Antibody recognition of a DUF3489 domain-containing protein

An aspartate on a target helix is the most distinctive residue of this site, lying within reach of loops from both antibody chains. A histidine sits beside it, and nearby prolines, valines and alanines form a nonpolar surface. The target is a DUF3489 domain-containing protein from Alphaproteobacteria, and the binder is an antibody Fv. All structures and binding changes here are computed, not measured in the laboratory.

Target sequence: MSDADDRIEIESITSPNHVQRVNRAKYMAMREALLPVLPKTAPGVTVAEAKAALLDHLSPDLFPGGAKAGWWLKAVQLDLEAKGVIARGSAKPVRLYRCA

Starting design: VH: QVQLTESGPGLVAPSQSLSITCTVSGFSLTDHFVHWVRQPPGKGLEWLVVIKYNGNTYYNSALKSRLSISKDNSKSQVFLKMNSLQTDDTAMYYCARDFPDAYWGQGTTLTVSS VL: DIELTQSPATLSVTPGDSVSLSCRASQSNILNLHWYQQKSHESPRLLIKYVSQLESGIPSRFSGSGSGTDFTLSINSVETEDFGMYFCQQRRKSRLTFGGGTKLEIK

Modelled complex:
């Protein structure tokens, strides 16, 4: 069994030329929980609001007790921003929305 | 097509037990939560219980002693049981999926009457 | 437990009026606040999710706003098909709570 089949490449908007390989199942579970809670229009919702809204939807098998959800949210956020799937507004704190 | 369909006995005598079934199609019970919600005639919506994709359950605290929920993933069915029925349990009973998109069944009427 | 208080209980309007329906939560910081429409003899229909996100297929005359404990469903230029019951609903720790509802009726 190959680690390559269990991994997915992610980018980061804050490190554009750096690519990491991370666990596919955890990445996808976080992505599937995150995207539905984000609006399709600016300015969007804060990262803290999005985290609070998605926690119920995370697989307890992949995220027991919500463990490391913050790390995975940030990893998925930065990757989706780098790939143009989501964007951030200019205001503070950072707000996220889905690109149309 | 996502669809949820409730089926139940319609009429039940006081003090007896209710068993109603939600049959789902278009999605897997291993991937989604299913809720039961009831609505007495002319009144608002009351949440009863949820069963999560991994089998974990959470109940309305006021009704927990009388409710149980279970599912059969292979038959795509969710089961609600309610014990010690009284006339004020008369309501429309809905099953629903609320994430990522909301889908509701058409409901099944339960009347509790002698 | 979170309680949701909707006001007014009944709102009588003429088609073309613009209206706002209020939902107040007993605890703050709720993003998991959603709005449903229910017409007579029908199942609830989701209009707005996560405070302000318009559900697919819902007319743009519907909008949601709010923060903290105070949330609003707005209907710009009510149409005859909009009359019915409106419920707010929240999710917290996998549990749902519904408001008591606002009846929107023709004047």
């Amino acid at each position: 069994m190959s680690d390559a089949d269990d991994r997915i490449e992610i980018e980061s908007i804050t490190s554009p030329n750096h690519v990491q390989r991370v666990n596919r199942a955890k990445y996808m579970a976080m992505r599937e929980a995150l995207l539905p809670v984000l609006p399709k229009t600016a300015p969007g919702v804060t990262v803290a609001e999005a985290k609070a809204a998605l926690l119920d939807h995370l697989s307890p098998d992949l995220f027991p007790g919500g463990a490391k959800a913050g790390w995975w949210l940030k990893a998925v956020q930065l990757d989706l921003e780098a790939k143009g799937v989501i964007a951030r507004g200019s205001a503070k704190p950072v707000r996220l929305y889905r690109c149309a | 097509q996502v669809q949820l369909t409730e089926s139940g006995p319609g009429l039940v005598a006081p003090s007896q037990s209710l068993s109603i079934t939600c049959t789902v199609s278009g999605f897997s019970l291993t991937d989604h939560f299913v809720h039961w919600v009831r609505q007495p005639p002319g009144k608002g919506l009351e949440w009863l219980v949820v069963i999560k994709y991994n089998g974990n359950t959470y109940y309305n605290s006021a009704l927990k002693s009388r409710l149980s929920i279970s599912k059969d993933n292979s038959k795509s069915q969710v089961f609600l049981k309610m014990n010690s029925l009284q006339t004020d349990d008369t309501a429309m009973y809905y099953c629903a999926r609320d994430f990522p998109d909301a889908y509701w069944g058409q409901g099944t009427t339960l009347t509790v009457s002698s | 437990d979170i309680e949701l208080t909707q006001s007014p209980a009944t709102l009588s309007v003429t088609p073309g009026d613009s209206v706002s329906l209020s939902c107040r939560a007993s605890q703050s910081n709720i993003l998991n606040l959603h709005w449903y429409q229910q017409k007579s003899h029908e199942s609830p229909r989701l209009l707005i999710k996560y405070v302000s996100q318009l559900e697919s297929g819902i007319p743009s005359r519907f909008s949601g706003s709010g923060s903290g404990t105070d949330f609003t469903l707005s209907i710009n230029s009510v149409e005859t098909e909009d009359f019915g019951m409106y419920f707010c609903q929240q999710r917290r720790k996998s549990r749902l709570t519904f408001g008591g509802g606002t009846k929107l009726e023709i004047k």

Numbering is sequential along each chain. Binder residues are marked heavy-chain or light-chain, and unmarked numbered residues belong to the target. Each trial modifies the parent, the best design so far, which is replaced only when a variant improves on it.

1. Heavy-chain K52Q replaces a CDR-H2 lysine that only grazes Asp56. The variant is predicted to be strongly affinity-lowering, and it has no reliable bound arrangement. Loss of a positive charge near the aspartate may matter in this background, but so slight a contact does not explain the size of the effect.

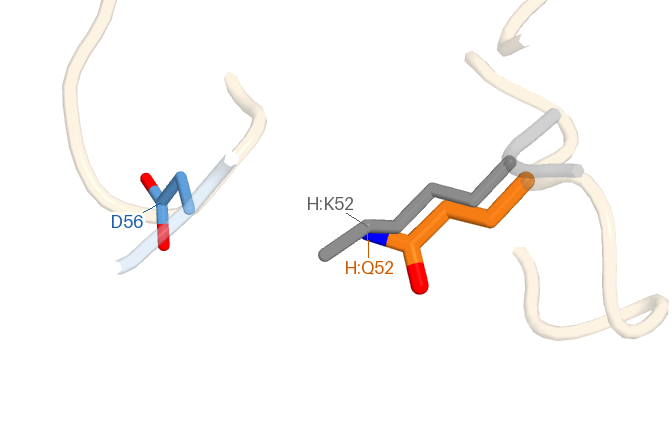
Heavy-chain K52Q is shown near Asp56, with the old side chain in gray, the new one in orange and the target in blue. Only one of the repeated predictions is pictured each time, with dashes for its possible hydrogen bonds; the discussion ignores those that don't recur across predictions.

2. Light-chain R91E reverses the charge of a CDR-L3 arginine that forms a salt bridge with Asp56 and lies against His57. In this variant, predicted recognition of the target is far poorer. The complex cannot be modelled with confidence, plausibly because the new carboxylate would repel Asp56.

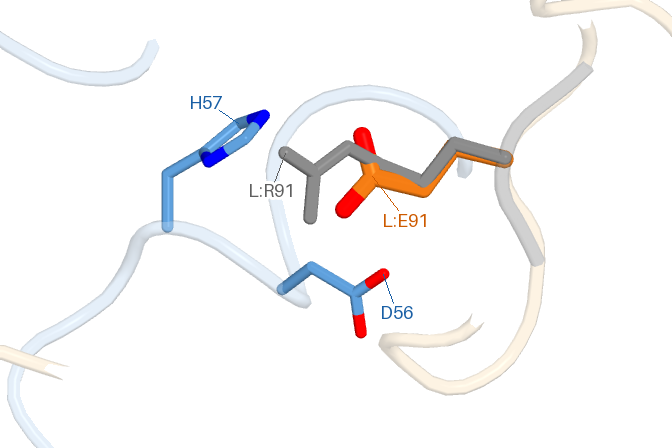
Light-chain R91E is overlaid on the parent's pose beside Asp56 and His57.

3. Light-chain Y50V shortens a CDR-L2 tyrosine that rests on Pro36, Val37 and Ala53. Computed affinity is much lower than the parent's, and no dependable binding geometry emerges. Valine is nonpolar but probably too short to cover the surface that the ring spans.

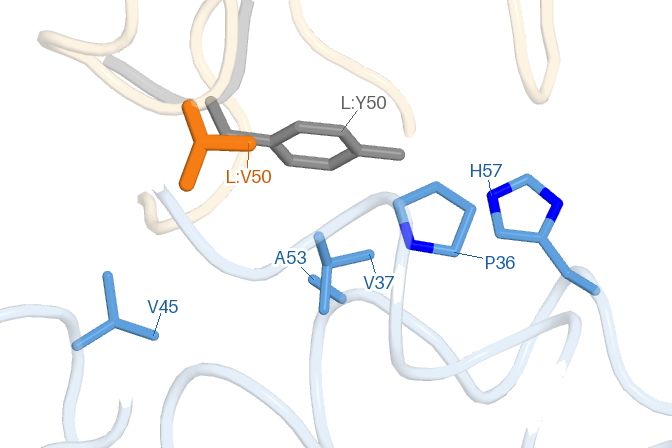
Light-chain Y50V is overlaid on the parent's pose with Pro36, Val37, Val45, Ala53 and His57.

4. Heavy-chain K52Q is paired with light-chain S94G. The lysine brushes Asp56, while the CDR-L3 serine hydrogen-bonds to it through both backbone and side chain. The predicted affinity conferred by the pair trails that of the parent. The glutamine just reaches Pro60, the glycine scarcely meets Asp56, and light-chain Arg91 trades its salt bridge for a hydrogen bond to His57. A looser hold on Asp56 may account for the decline, though not for its being milder than with heavy-chain K52Q alone.

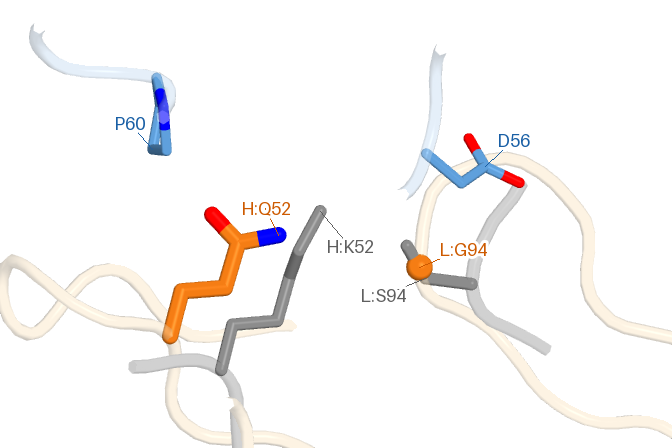
Light-chain S94G and heavy-chain K52Q are shown with Asp56 and Pro60.

5. Heavy-chain P100I replaces a CDR-H3 proline that sits against Pro36. The prediction classes the variant as sharply affinity-lowering, with its placement on the target uncertain. Proline restricts the backbone, so it may maintain a loop shape that isoleucine cannot.

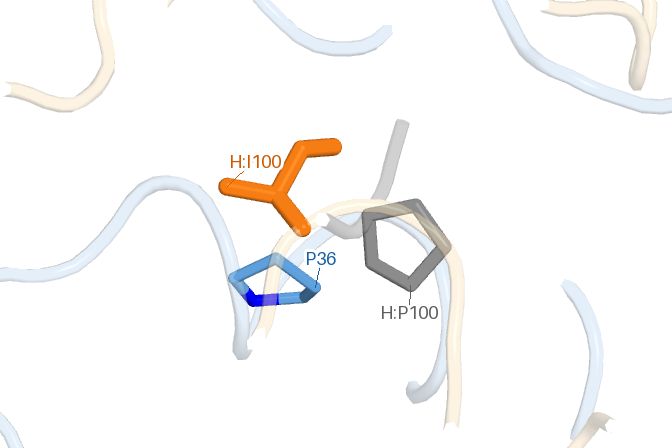
Heavy-chain P100I is shown beside Pro36.

6. Heavy-chain F33L and light-chain Y50H alter a CDR-H1 phenylalanine lying against Asp56 and the tyrosine covering Pro36, Val37 and Ala53. Modelled recognition is much poorer, and no convincing complex forms. The smaller, more polar histidine may suit the nonpolar patch badly, but its effect cannot be separated from that of the leucine.

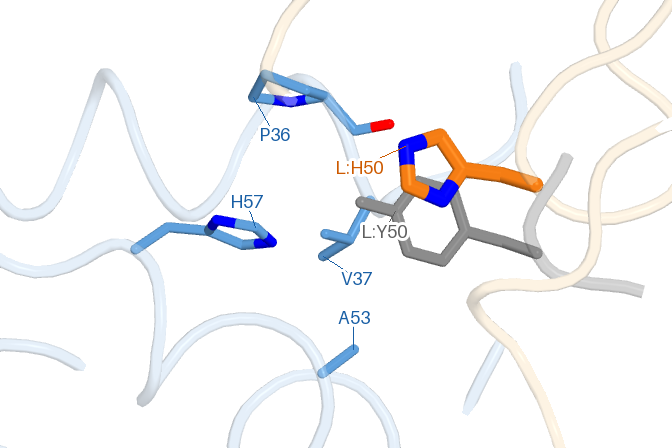
Light-chain Y50H is shown with Pro36, Val37, Ala53 and His57.

7. Heavy-chain K52Q and light-chain R91L remove both the lysine at the edge of Asp56 and the arginine salt-bridged to it. Predicted affinity is higher than the parent's, and both substitutions are carried forward. The leucine lies against Asp56 and the glutamine skims Pro60. Heavy-chain Pro100 leaves Pro36, and light-chain Ser94 loses its side-chain bond to Asp56. Since heavy-chain K52Q alone is unfavorable, the leucine appears to make the difference in this background. It may fit the space better than arginine, and the salt bridge is evidently dispensable.

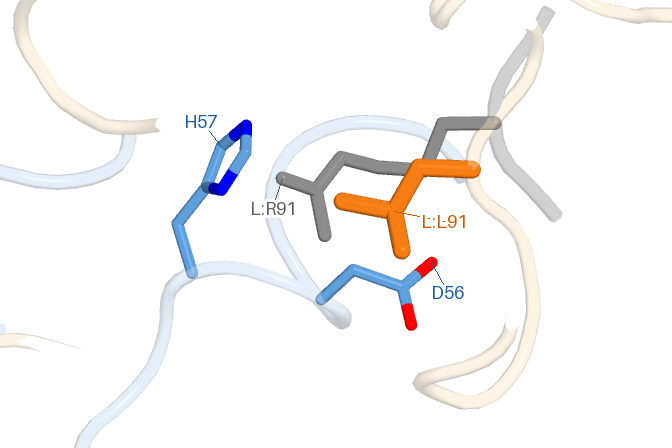
Light-chain R91L is shown with Asp56 and His57.

8. Heavy-chain Y53D replaces a CDR-H2 tyrosine resting on Ser59 and Pro60, and light-chain N32E replaces a CDR-L1 asparagine hydrogen-bonded to the Ala53 backbone. The expected affinity falls far short of the parent's, and the binding geometry is unresolved. Added carboxylates are probably ill suited to a surface bearing Asp56 and Asp61, although either substitution could dominate.

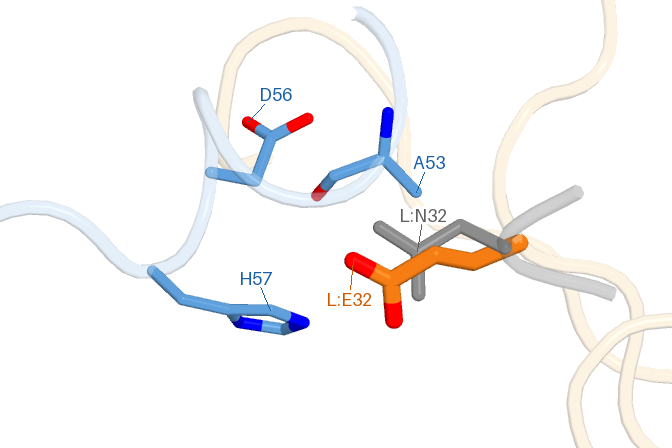
Light-chain N32E is overlaid on the parent's pose near Ala53, Asp56 and His57.

9. Light-chain L31M and L91I exchange a CDR-L1 leucine touching Val37, Val45, Glu49 and Ala53, and the leucine against Asp56. The pair is computed to be strongly affinity-lowering. Methionine loses the valines, while isoleucine still meets Asp56. Elsewhere, CDR-H3 gains contact with Ala33 and Pro36, but heavy-chain Asn54 leaves Pro60 and light-chain Gln53 loses its bond to the Pro36 backbone. Both replacements are hydrophobic, which suggests that shape matters at one or both positions.

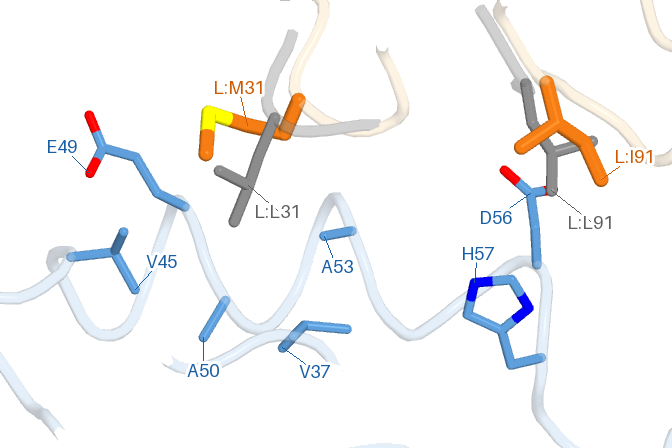
Light-chain L31M and L91I are shown with Val37, Val45, Glu49, Ala53 and Asp56.

10. Heavy-chain A102V and light-chain L33F enlarge residues in CDR-H3 and CDR-L1 that have no consistent contact with the target. Predicted recognition is better, and this variant becomes the parent. Neither new side chain engages the target steadily, but heavy-chain Phe33 now meets Pro60 and light-chain Asn32 hydrogen-bonds to His57, while light-chain Gln53 loses its bond to the Val37 backbone. One or both substitutions probably act indirectly, by adjusting the loops.

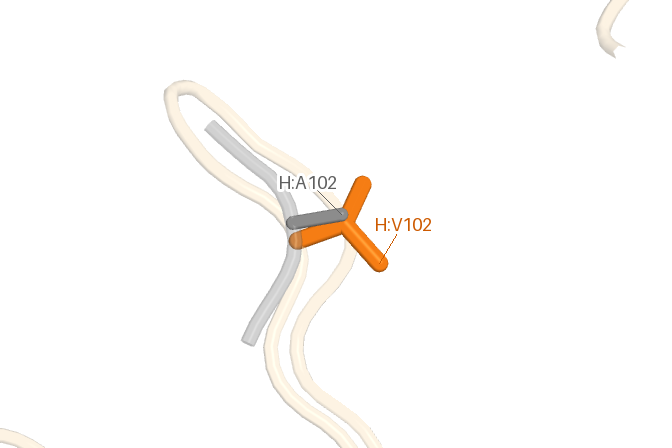
Heavy-chain A102V is shown with no target residue close enough to draw.

11. Light-chain N29K and S94K replace an asparagine at the fringe of Glu49 and the serine whose backbone bonds to Asp56. Computed affinity is similar to the parent's, so neither is kept. Light-chain Lys29 remains marginal, whereas light-chain Lys94 keeps the backbone bond and adds a salt bridge to Asp56 and a hydrogen bond to the Leu55 backbone. The cost of desolvating and ordering a lysine may offset these gains.

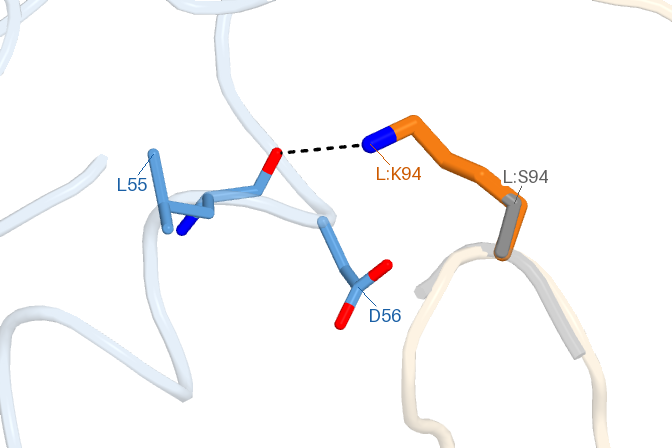
Light-chain S94K is shown with Leu55 and Asp56.

12. Light-chain L31F and L91E replace the leucine spanning Val37, Val45, Glu49 and Ala53, and the leucine beside Asp56. The modelled affinity trails the parent's by a wide margin. Phenylalanine misses Val37, and glutamate hydrogen-bonds to His57 but brings its charge close to Asp56. Light-chain Asn32 loses its His57 bond, light-chain Tyr50 leaves Pro36, and heavy-chain Phe33 leaves Pro60. Repulsion would agree with trial 2, though the bulkier ring may contribute.

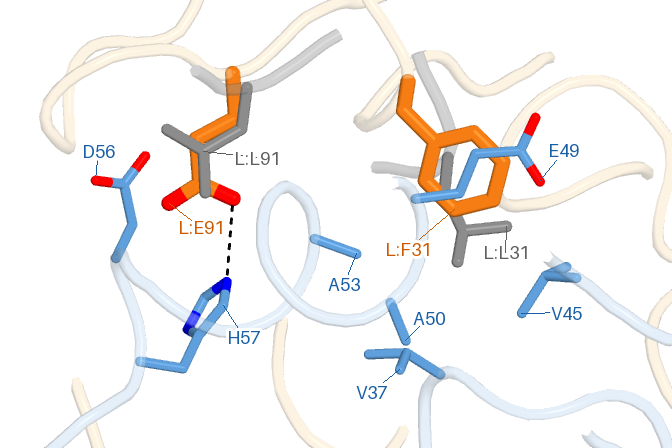
Light-chain L31F and L91E are shown with Val37, Val45, Glu49, Ala53, Asp56 and His57.

13. Heavy-chain F99Y adds a hydroxyl to the CDR-H3 ring on Pro36 and His57, and light-chain R92W replaces an arginine that skims Ala52 and Asp56. The combination is predicted to be severely affinity-lowering. The tyrosine keeps the ring contacts and bonds to the Glu32 and Ala33 backbone, while tryptophan hardly reaches Asp56. However, light-chain Gln53 loses its bonds to the Pro36 and Leu38 backbone, and heavy-chain Phe33 parts from Pro60. Added bulk at either position may shift the whole interface.

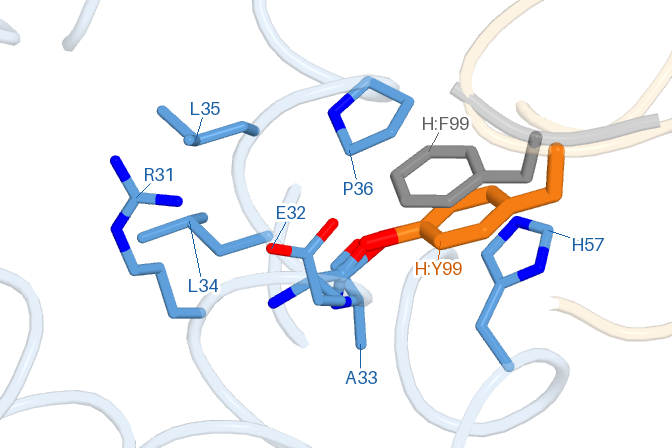
Heavy-chain F99Y is shown near Glu32, Ala33, Pro36 and His57, with the parent overlaid on the new pose.

14. Light-chain Y50G removes the side chain that now covers Pro36 and Val37 and hydrogen-bonds to His57. Recognition is predicted to be far poorer, with no trustworthy bound structure. Together with trial 3, this suggests that the position needs the reach of tyrosine's ring and perhaps its hydroxyl.

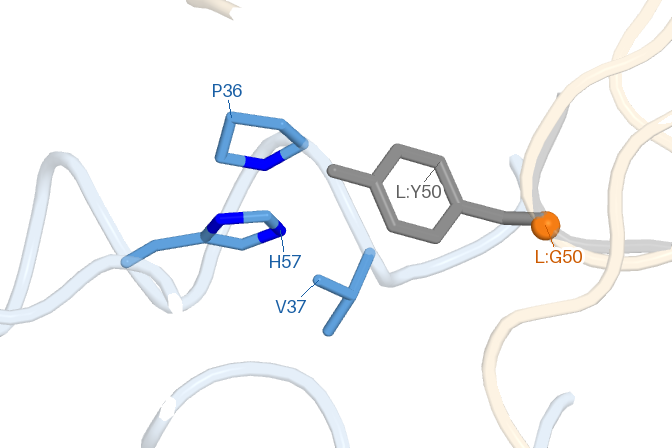
Light-chain Y50G is overlaid on the parent's pose with Pro36, Val37 and His57.

15. Light-chain L31Y and Q53D replace the leucine against Val37, Val45, Glu49 and Ala53, and a CDR-L2 glutamine that touches Pro39 and hydrogen-bonds to Arg98 and the Pro36 and Leu38 backbone. Expected affinity is much lower than the parent's, and the Fv cannot be placed reliably. Tyrosine may be too large, and aspartate's side chain cannot donate hydrogen bonds to backbone carbonyls, but their shares of the loss are unknown.

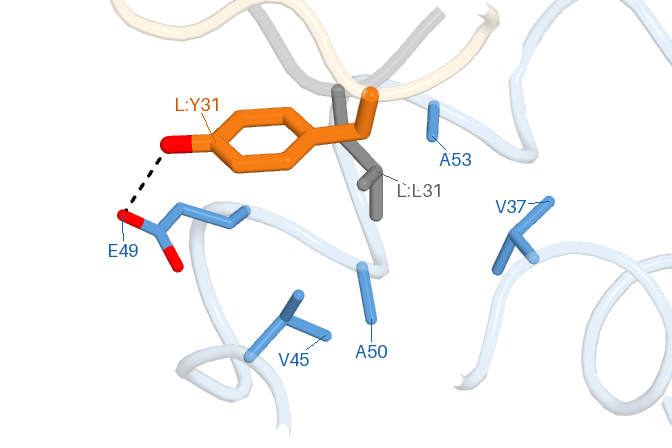
Light-chain L31Y is shown with Val37, Val45, Glu49, Ala50 and Ala53.

16. Light-chain Q53N shortens the same glutamine, keeping the amide that bonds to Pro36, Leu38 and Arg98. The predicted affinity lags far behind the parent's. Asparagine makes only glancing contact from Pro36 to Pro39, and the hydrogen bonds disappear. The amide apparently needs glutamine's extra methylene to reach its partners.

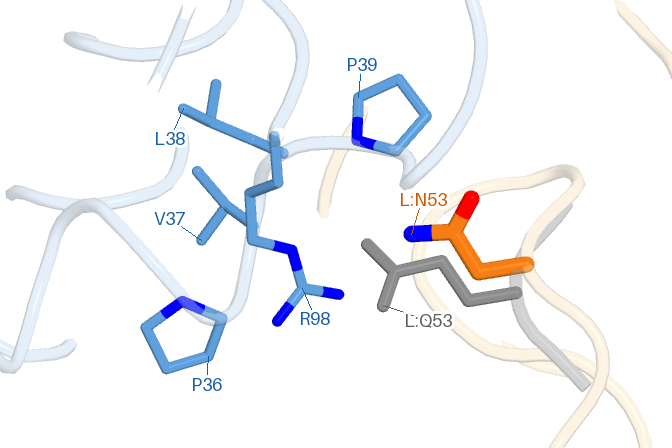
Light-chain Q53N is shown with Pro36, Val37, Leu38, Pro39 and Arg98.

17. Heavy-chain Y53F removes the hydroxyl from a tyrosine that hydrogen-bonds to Ser59 and rests on Ser59 and Pro60. Light-chain K93A trims a lysine whose backbone bonds to Asp56. The pair is modelled as strongly affinity-lowering. Alanine keeps the backbone bond, while phenylalanine retains only packing against Ser59. Heavy-chain Phe99 gains Ala33, but heavy-chain Phe33 loses Pro60 and light-chain Leu31 loses Val37. Either the altered packing or the loss of positive charge near an acidic surface could be responsible.

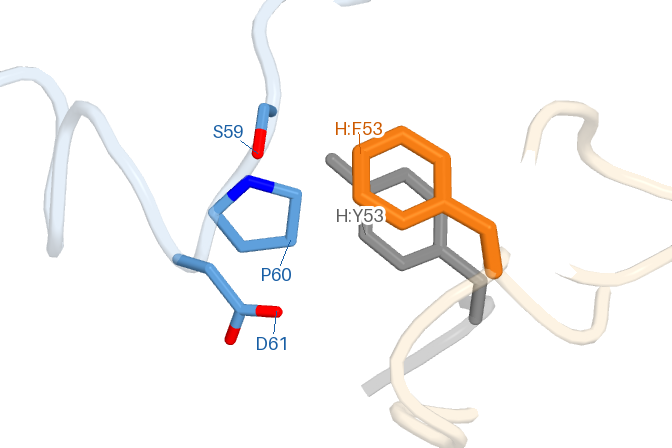
Heavy-chain Y53F is shown with Ser59, Pro60 and Asp61.

18. Heavy-chain Y53S replaces that tyrosine on Ser59 and Pro60 with a small polar residue. Predicted recognition is better, and the substitution is kept. Serine only brushes Pro60, so its contacts do not explain the gain. A small, uncharged side chain may leave neighboring residues more room to settle.

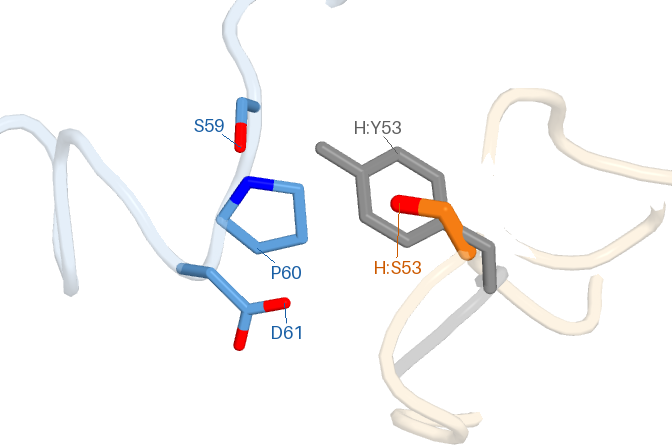
Heavy-chain Y53S is shown with Ser59, Pro60 and Asp61.

The best design is the variant from trial 18, which carries heavy-chain K52Q, Y53S and A102V with light-chain L33F and R91L. Its predicted binding is far better than that of the starting design, and its interface is modelled with confidence.

Final design: VH: QVQLTESGPGLVAPSQSLSITCTVSGFSLTDHFVHWVRQPPGKGLEWLVVIQSNGNTYYNSALKSRLSISKDNSKSQVFLKMNSLQTDDTAMYYCARDFPDVYWGQGTTLTVSS VL: DIELTQSPATLSVTPGDSVSLSCRASQSNILNFHWYQQKSHESPRLLIKYVSQLESGIPSRFSGSGSGTDFTLSINSVETEDFGMYFCQQLRKSRLTFGGGTKLEIK

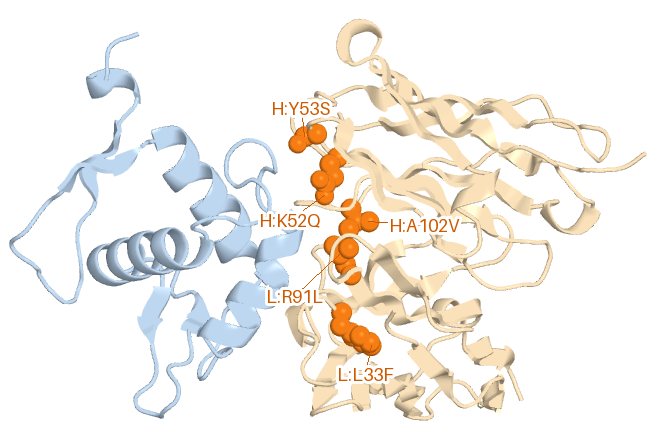
The final complex is shown with the target in pale blue, the binder in pale orange and the side chains that differ from the start as orange spheres.

Against this target, the predictions favor closely fitted side chains over the nonpolar surface. Light-chain Tyr50 covers Pro36 and Val37, light-chain Leu31 spans Val37, Val45 and Ala53, and heavy-chain Phe99 lies across Glu32, Ala33, Pro36 and His57. Neutral polar groups supply the hydrogen bonds. Light-chain Gln53 reaches Arg98 and the backbone from Pro36 to Leu38, while light-chain Asn32 and Tyr50 engage His57.

At Asp56, the favored arrangement is leucine at light-chain position 91 with backbone hydrogen bonds from light-chain Lys93 and Ser94, and it needs no salt bridge. Near Pro60, heavy-chain Phe33 and Asn54 make the contacts, and serine is preferred at heavy-chain position 53. Larger nonpolar residues at heavy-chain position 102 and light-chain position 33 help as a pair, without steady contact of their own.

The predictions argue against shrinking light-chain Tyr50 or Gln53 and against adding acidic side chains, most clearly at light-chain position 91. They also favor keeping heavy-chain Pro100 and, on the evidence of paired substitutions only, light-chain Leu31. Extra hydrogen bonds or ion pairs do not by themselves raise predicted affinity, which appears to depend more on side chains of suitable length and shape.